A surface that mixes aromatic rings with charges of both signs poses a double problem: a binder must cover the nonpolar patches while finding partners for the polar groups it takes out of water. This site on a DUF427 domain-containing protein from Actinomycetota is such a surface, and the binder is an antibody Fv. All structures and binding outcomes here are computed predictions, not measurements.

Target sequence: MYVSSQIEIEATKRRVTVRIGNTTIAESTRAQRMTEGDLPVRHYLPSEDVMMEMLEPSETITHCPYKGDARYWNVTVEGSEFKDMVWSYSTPLEEVSAIAGLLCFYDERVSLEVGE

Starting design: VH: QVQLVESGGGVVRPGRSLRLSCAASGFTFGEYNMNWVRQAPGKGLEWVAYISAFKGKTYYRDSVKGRFTISRDDSKNTLYLQMNSLRTEDTAVYYCARVLQVLIYPERPSDPMDVWGLGTTVTVSS VL: DIVMTQSPLSLSVTPGEPASISCRSSQSLLFYPGVSFLDWYLQKPGHSPQLLIYLDSTRASGVPDRFSGSGSGTEYTLKISRVEAEDVGVYYCMQTIEWPRTFGQGTKLEIK

Computed backbone of the complex, before any changes:
Amino acid sequence: MYVSSQIEIEATKRRVTVRIGNTTIAESTRAQRMTEGDLPVRHYLPSEDVMMEMLEPSETITHCPYKGDARYWNVTVEGSEFKDMVWSYSTPLEEVSAIAGLLCFYDERVSLEVGE
Amino acid sequence: QVQLVESGGGVVRPGRSLRLSCAASGFTFGEYNMNWVRQAPGKGLEWVAYISAFKGKTYYRDSVKGRFTISRDDSKNTLYLQMNSLRTEDTAVYYCARVLQVLIYPERPSDPMDVWGLGTTVTVSS
Amino acid sequence: DIVMTQSPLSLSVTPGEPASISCRSSQSLLFYPGVSFLDWYLQKPGHSPQLLIYLDSTRASGVPDRFSGSGSGTEYTLKISRVEAEDVGVYYCMQTIEWPRTFGQGTKLEIK
Repeated sequence: MYVSSQIEIEATKRRVTVRIGNTTIAESTRAQRMTEGDLPVRHYLPSEDVMMEMLEPSETITHCPYKGDARYWNVTVEGSEFKDMVWSYSTPLEEVSAIAGLLCFYDERVSLEVGE
Repeated sequence: QVQLVESGGGVVRPGRSLRLSCAASGFTFGEYNMNWVRQAPGKGLEWVAYISAFKGKTYYRDSVKGRFTISRDDSKNTLYLQMNSLRTEDTAVYYCARVLQVLIYPERPSDPMDVWGLGTTVTVSS
Repeated sequence: DIVMTQSPLSLSVTPGEPASISCRSSQSLLFYPGVSFLDWYLQKPGHSPQLLIYLDSTRASGVPDRFSGSGSGTEYTLKISRVEAEDVGVYYCMQTIEWPRTFGQGTKLEIK
């Protein structure tokens, strides 16, 4: 294994808000914050805090040797479709079970704000 | 069909500035990350700068940081490289290149360069 | 910065014969089993570079199957099973595992 295996997960009560344009897609105070080597920090959100009606399942599936299989969702905002913008590990490996079923957005492609 | 065309090259003295443009056609430019890559006469390829789609995150090679600025105007389907304080070692053919984002797993996509422009020549000499 | 070292720097091949180009990195490019962030490019004489192979072994669209890549960790190989006249040019490996992105110095392939 040559990928960094240093995964740390921390529950956070800080408010995480996800937007595309002016549309809020998610807002949560129950995120699981993951750090993984030199990779971008990721915030995994409970589906209850996500506007799931804006999400459509994607056919895309990928595999991470440290987390398991990821499934993806497309997001539609004001008639524009953004493919594979959201992923989730529904049955992750035990070491990262805290993110099971949680949704994660590409911070690079959305507006993601973390409160104080 | 899918095409990148660079322009703005020329012959300038050291310390001067040039702005390169890369016109994109045949694809949705605003969805793609982009690179500038250069090649000095008789030499190999050298990555220069990167800009992401959407948020415009940039990275530069150390030798150009602070002198060069990569930017994009998605409404004009155009990538730019502003080159200030040019030096003789900046003499090269400059290519723009489109990044094909390949999902392997969500946290770290692969980013090969699948479409390259024709190149524009910059010569910095006294 | 990751240093990419190609070998040989020049190669002269009889048409129809195989060719092999090596690329070594100063740090591992292996991200996880079976995934290495190593791409191969060909620059034909007078042309822009073109993508041949990405992620070590995946051929880009339109690339003939006589081209193949393999390797892991710090050592990678591009093979051409039967060299043809149109394969003449300079081959570059490139790592994309970290910033800055870096190329090998190139391998010039010529026909005998």

The prefixes H: and L: mark the binder's heavy and light chains, and target residues have no prefix. Numbering is sequential along each chain rather than following an antibody scheme. Each mutant is built on and compared with the baseline, the best design so far.

## Mutant 1: L:Y32Q

L:Y32, in CDR-L1, rests against V3 and P65 and hydrogen-bonds to the backbone of H63. The model says glutamine here weakens the interface, so tyrosine stays. The mutant has no reliable pose, but a flexible amide probably cannot replace the broad packing face of a ring.

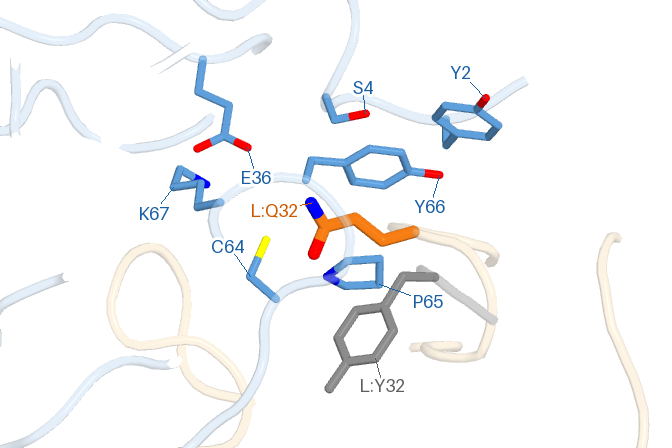
L:Y32Q, with the old side chain in gray, the new one in orange, and target residues including E36, P65 and K67 in blue. The close-ups each come from a single predicted structure, whose polar contacts are dashed; the text follows the consensus of the predictions, so the two can differ.

## Mutant 2: L:P33M

The neighboring L:P33 only grazes P65. Modeling suggests that with methionine in its place the binder loses affinity, and proline is kept. The new contacts are uncertain. Since proline touches so little, its value may lie in restraining the shape of CDR-L1.

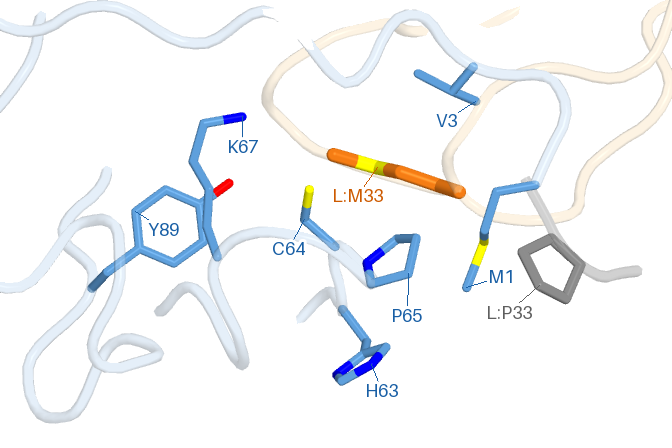
L:P33M overlaid on the baseline pose, with target residues including V3, H63 and P65.

## Mutant 3: H:K55N

H:K55, in CDR-H2, forms a salt bridge with D107, hydrogen-bonds to the backbones of D107 and V110, and lies against E108. The asparagine form is predicted to perform worse than the baseline and is dropped. It cannot be placed with confidence, but a short, neutral side chain presumably lacks the reach and charge that suit this acidic loop.

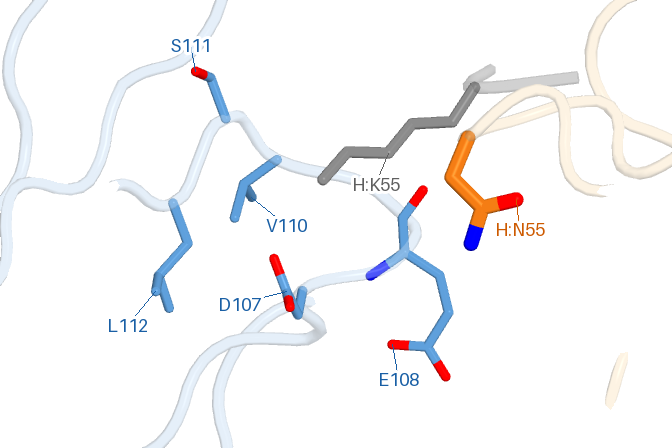
H:K55N overlaid on the baseline pose, with target residues including D107, E108 and V110.

## Mutant 4: H:R108N

H:R108, in CDR-H3, leans on L39 in a target loop. The binder with asparagine here underperforms the baseline in the model, so arginine remains. No dependable pose emerges. Arginine's long hydrocarbon stem may cover the leucine in a way that asparagine cannot.

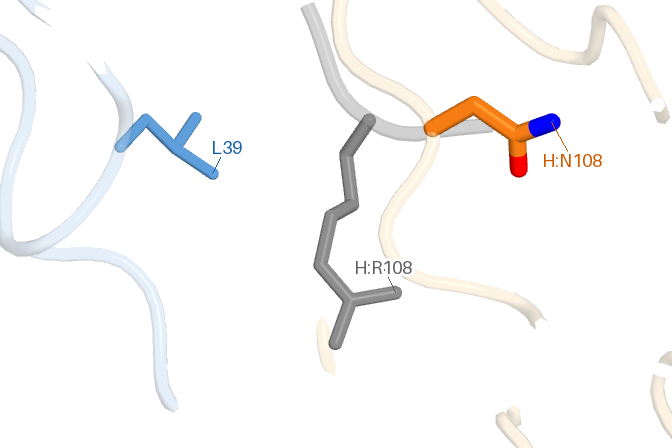
H:R108N with the target's L39.

## Mutant 5: H:Q101E

H:Q101, also in CDR-H3, makes no consistent contact with the target, and glutamate adds a negative charge with little change in shape. The model says H:Q101E strengthens the interface, and this mutant becomes the baseline. Glutamate has no steady target partner either, so contacts do not explain the gain. An effect on loop shape or electrostatics is possible.

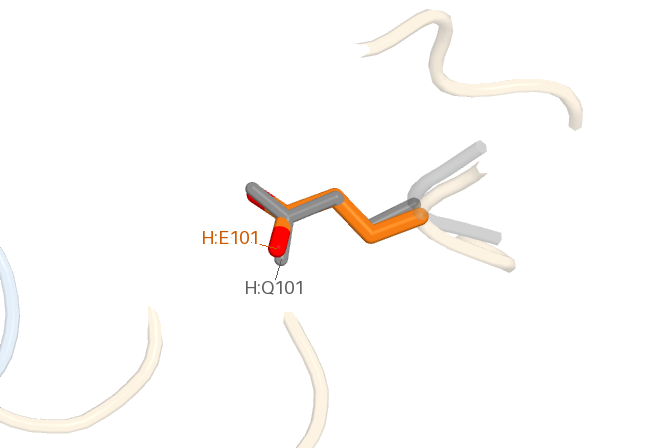
H:Q101E, with no target residue close enough to draw.

## Mutant 6: H:P106L

H:P106, in CDR-H3, nestles among A70, Y72, W87 and Y89, while its backbone hydrogen-bonds to the target's Y106. Modeling suggests that the binder loses much of its affinity with leucine here, so the substitution is discarded. The pose is unresolved. Leucine is also nonpolar, which suggests that proline's compact shape or backbone restraint matters in this aromatic pocket.

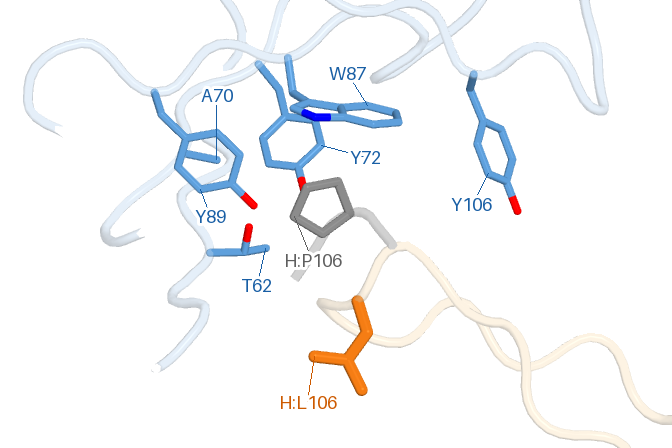
H:P106L with target residues including A70, Y72, W87 and Y89.

## Mutant 7: H:Y105V

In the current baseline, H:Y105 of CDR-H3 sits against C64 on a target strand. The valine form is predicted to perform better and is carried forward alongside H:Q101E. Valine only brushes T62, H63, C64 and Y72, while L:Y32 gains a hydrogen bond to K67. Removing the bulky ring may let the neighboring loops settle more favorably.

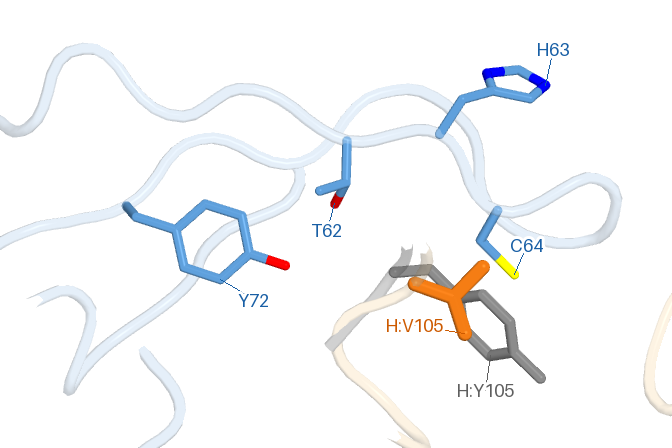
H:Y105V with the target's T62, H63, C64 and Y72.

## Mutant 8: H:P106I

Isoleucine, which branches next to the backbone, replaces H:P106 in the pocket of A70, Y72, W87 and Y89. The modeled binder underperforms the baseline by a wide margin, and proline stays.

Isoleucine touches Y72, W87 and Y106 but loses the packing with A70 and Y89 and the backbone hydrogen bond. H:L103 also leaves Y72. New hydrogen bonds, from H:E101 to Y106 and from the H:E31 backbone to R109, appear not to compensate. The loop probably shifts to accommodate a poorly fitting side chain.

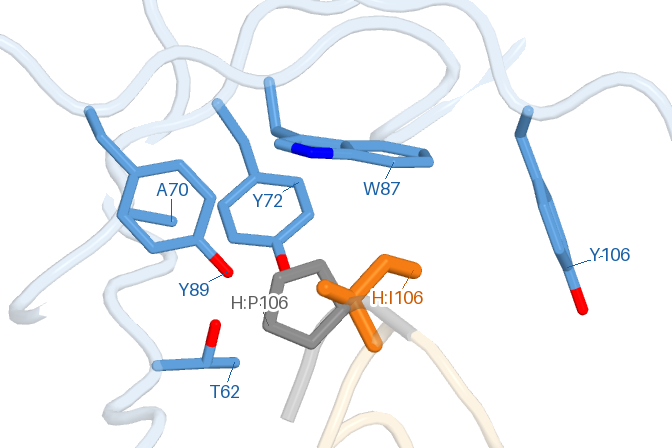
H:P106I with target residues including Y72, W87, Y89 and Y106.

## Mutant 9: H:L103F

H:L103, in CDR-H3, lies against Y72 and D84. The model says phenylalanine here weakens the interface, so leucine is retained. The ring contacts Y106 and R109 instead, suggesting that it is too bulky for leucine's spot and takes up a less useful one.

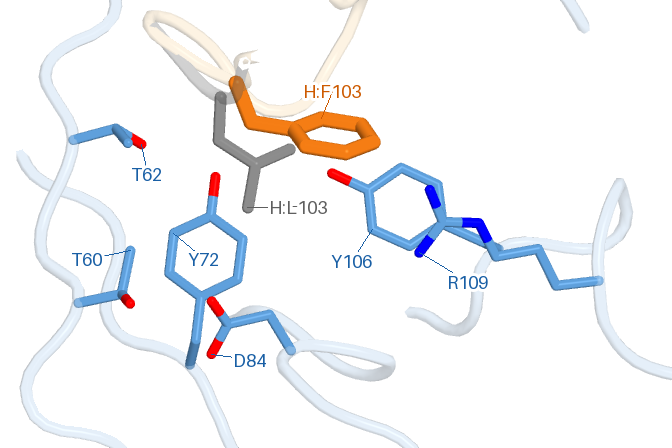
H:L103F with target residues including Y72, D84, Y106 and R109.

## Mutant 10: H:P106D

Aspartate puts a small, charged side chain where H:P106 meets A70 and the rings of Y72, W87 and Y89. Modeling suggests a large loss of affinity, and the baseline stands. There is no trustworthy pose to inspect, but burying a carboxylate among aromatic rings is likely costly, and proline's rigidity is lost as well.

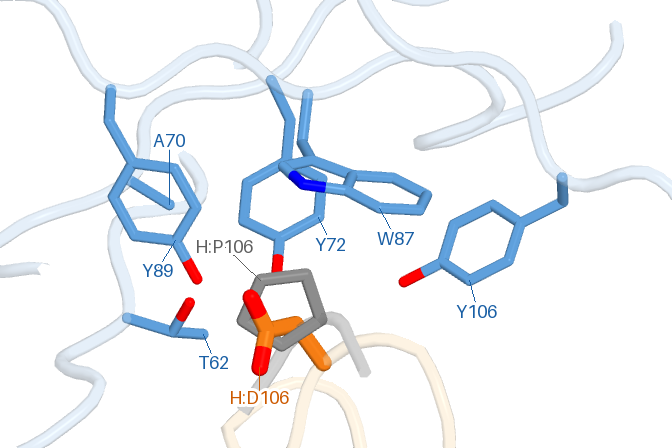
H:P106D overlaid on the baseline pose, with target residues including Y72, W87 and Y89.

## Mutant 11: L:Y32R

L:Y32 now contacts V3, C64, P65 and Y66 and hydrogen-bonds to both E36 and K67. The arginine form is predicted to perform far worse than the baseline and is set aside. Its placement is uncertain. Arginine could pair with E36, but it cannot accept a hydrogen bond from K67 and may repel it.

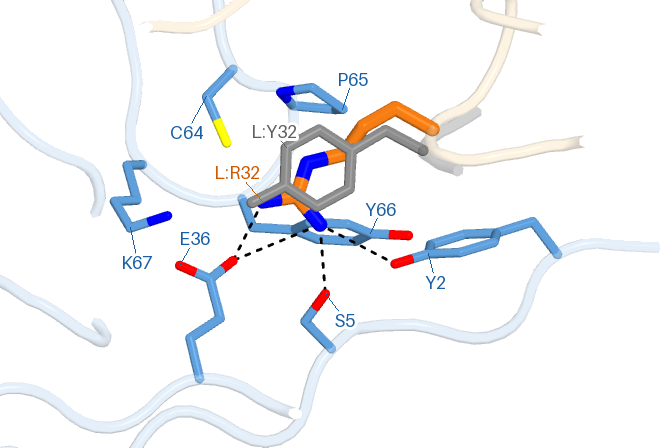
L:Y32R with target residues including E36, P65, Y66 and K67.

## Mutant 12: L:F31L

L:F31, in CDR-L1, presses against L39. The binder with leucine here is predicted to outbind the baseline, so L:F31L joins H:Q101E/H:Y105V. Leucine touches the same partner, leaving the gain unexplained by contacts alone. Perhaps the smaller side chain covers L39 with less crowding.

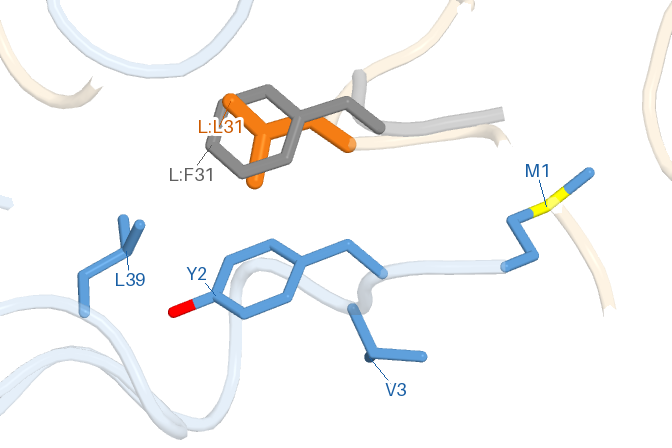
L:F31L with the target's M1, Y2, V3 and L39.

## Mutant 13: H:V105Q

H:V105 now rests on C64, and glutamine is longer and polar. The model says this substitution greatly weakens the interface, so valine is kept. Glutamine skims T62, H63, C64 and Y72. Elsewhere, L:L30 picks up Y2 and L:Y32 picks up S4, but L:Y32 loses its packing against E36 and its hydrogen bond to K67. That bond was also absent with tyrosine at H:105, so a compact, nonpolar residue here may help seat the light chain.

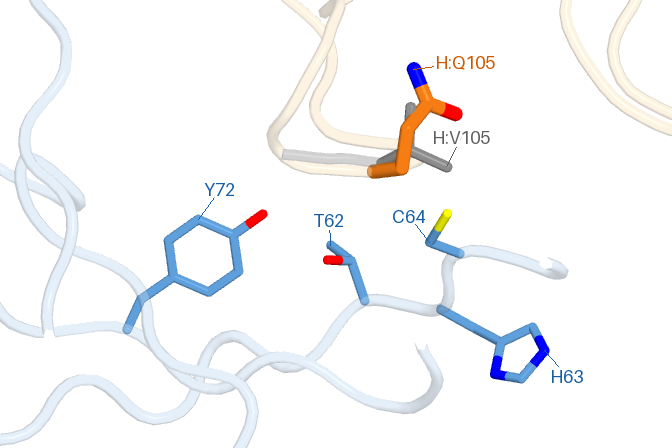
H:V105Q with the target's T62, H63, C64 and Y72.

## Mutant 14: L:Y32F

L:Y32 hydrogen-bonds to E36 and K67 and lies against E36, C64, P65 and Y66. Phenylalanine removes only its hydroxyl. Modeling suggests that affinity falls sharply, and tyrosine stays. The ring keeps P65 and Y66, but both hydrogen bonds and the other packing disappear. Taken with glutamine and arginine, this suggests that the position needs both a ring and a group that can donate and accept hydrogen bonds.

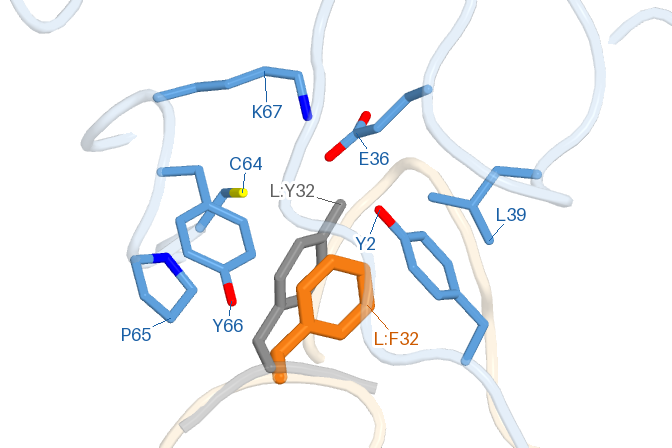
L:Y32F with target residues including E36, C64, P65, Y66 and K67.

## What the predictions favor

The best design overall is H:Q101E/H:Y105V/L:F31L. It is predicted to bind far better than the start, with a confidently modeled interface.

Final design: VH: QVQLVESGGGVVRPGRSLRLSCAASGFTFGEYNMNWVRQAPGKGLEWVAYISAFKGKTYYRDSVKGRFTISRDDSKNTLYLQMNSLRTEDTAVYYCARVLEVLIVPERPSDPMDVWGLGTTVTVSS VL: DIVMTQSPLSLSVTPGEPASISCRSSQSLLLYPGVSFLDWYLQKPGHSPQLLIYLDSTRASGVPDRFSGSGSGTEYTLKISRVEAEDVGVYYCMQTIEWPRTFGQGTKLEIK

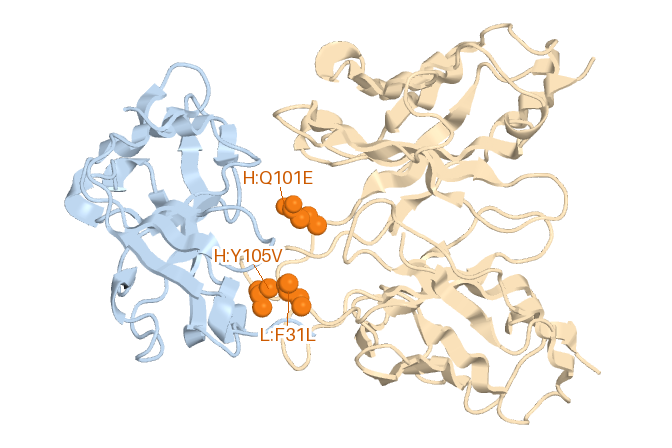
The final complex, with the target in pale blue, the binder in pale orange, and the H:Q101E/H:Y105V/L:F31L side chains as orange spheres.

The predictions favor two anchors above all: proline at H:106, in the pocket of A70, Y72, W87 and Y89, and tyrosine at L:32, covering P65 and Y66 while bridging E36 and K67. Around them, they prefer a long, positive lysine at H:55 for the D107 loop, arginine at H:108 against L39, and proline at L:33. Modest nonpolar side chains fare better than aromatic ones at H:103, H:105 and L:31, and glutamate is preferred to glutamine at H:101 for reasons that remain unclear. H:F54, against F82 and R109, and H:E107, salt-bridged to K67, also belong to the modeled interface, though no mutant tests them.

The changes to avoid, by these predictions, are replacing either anchor, even with a close chemical relative, shortening the basic side chains to asparagine, and putting a longer, polar residue at H:105.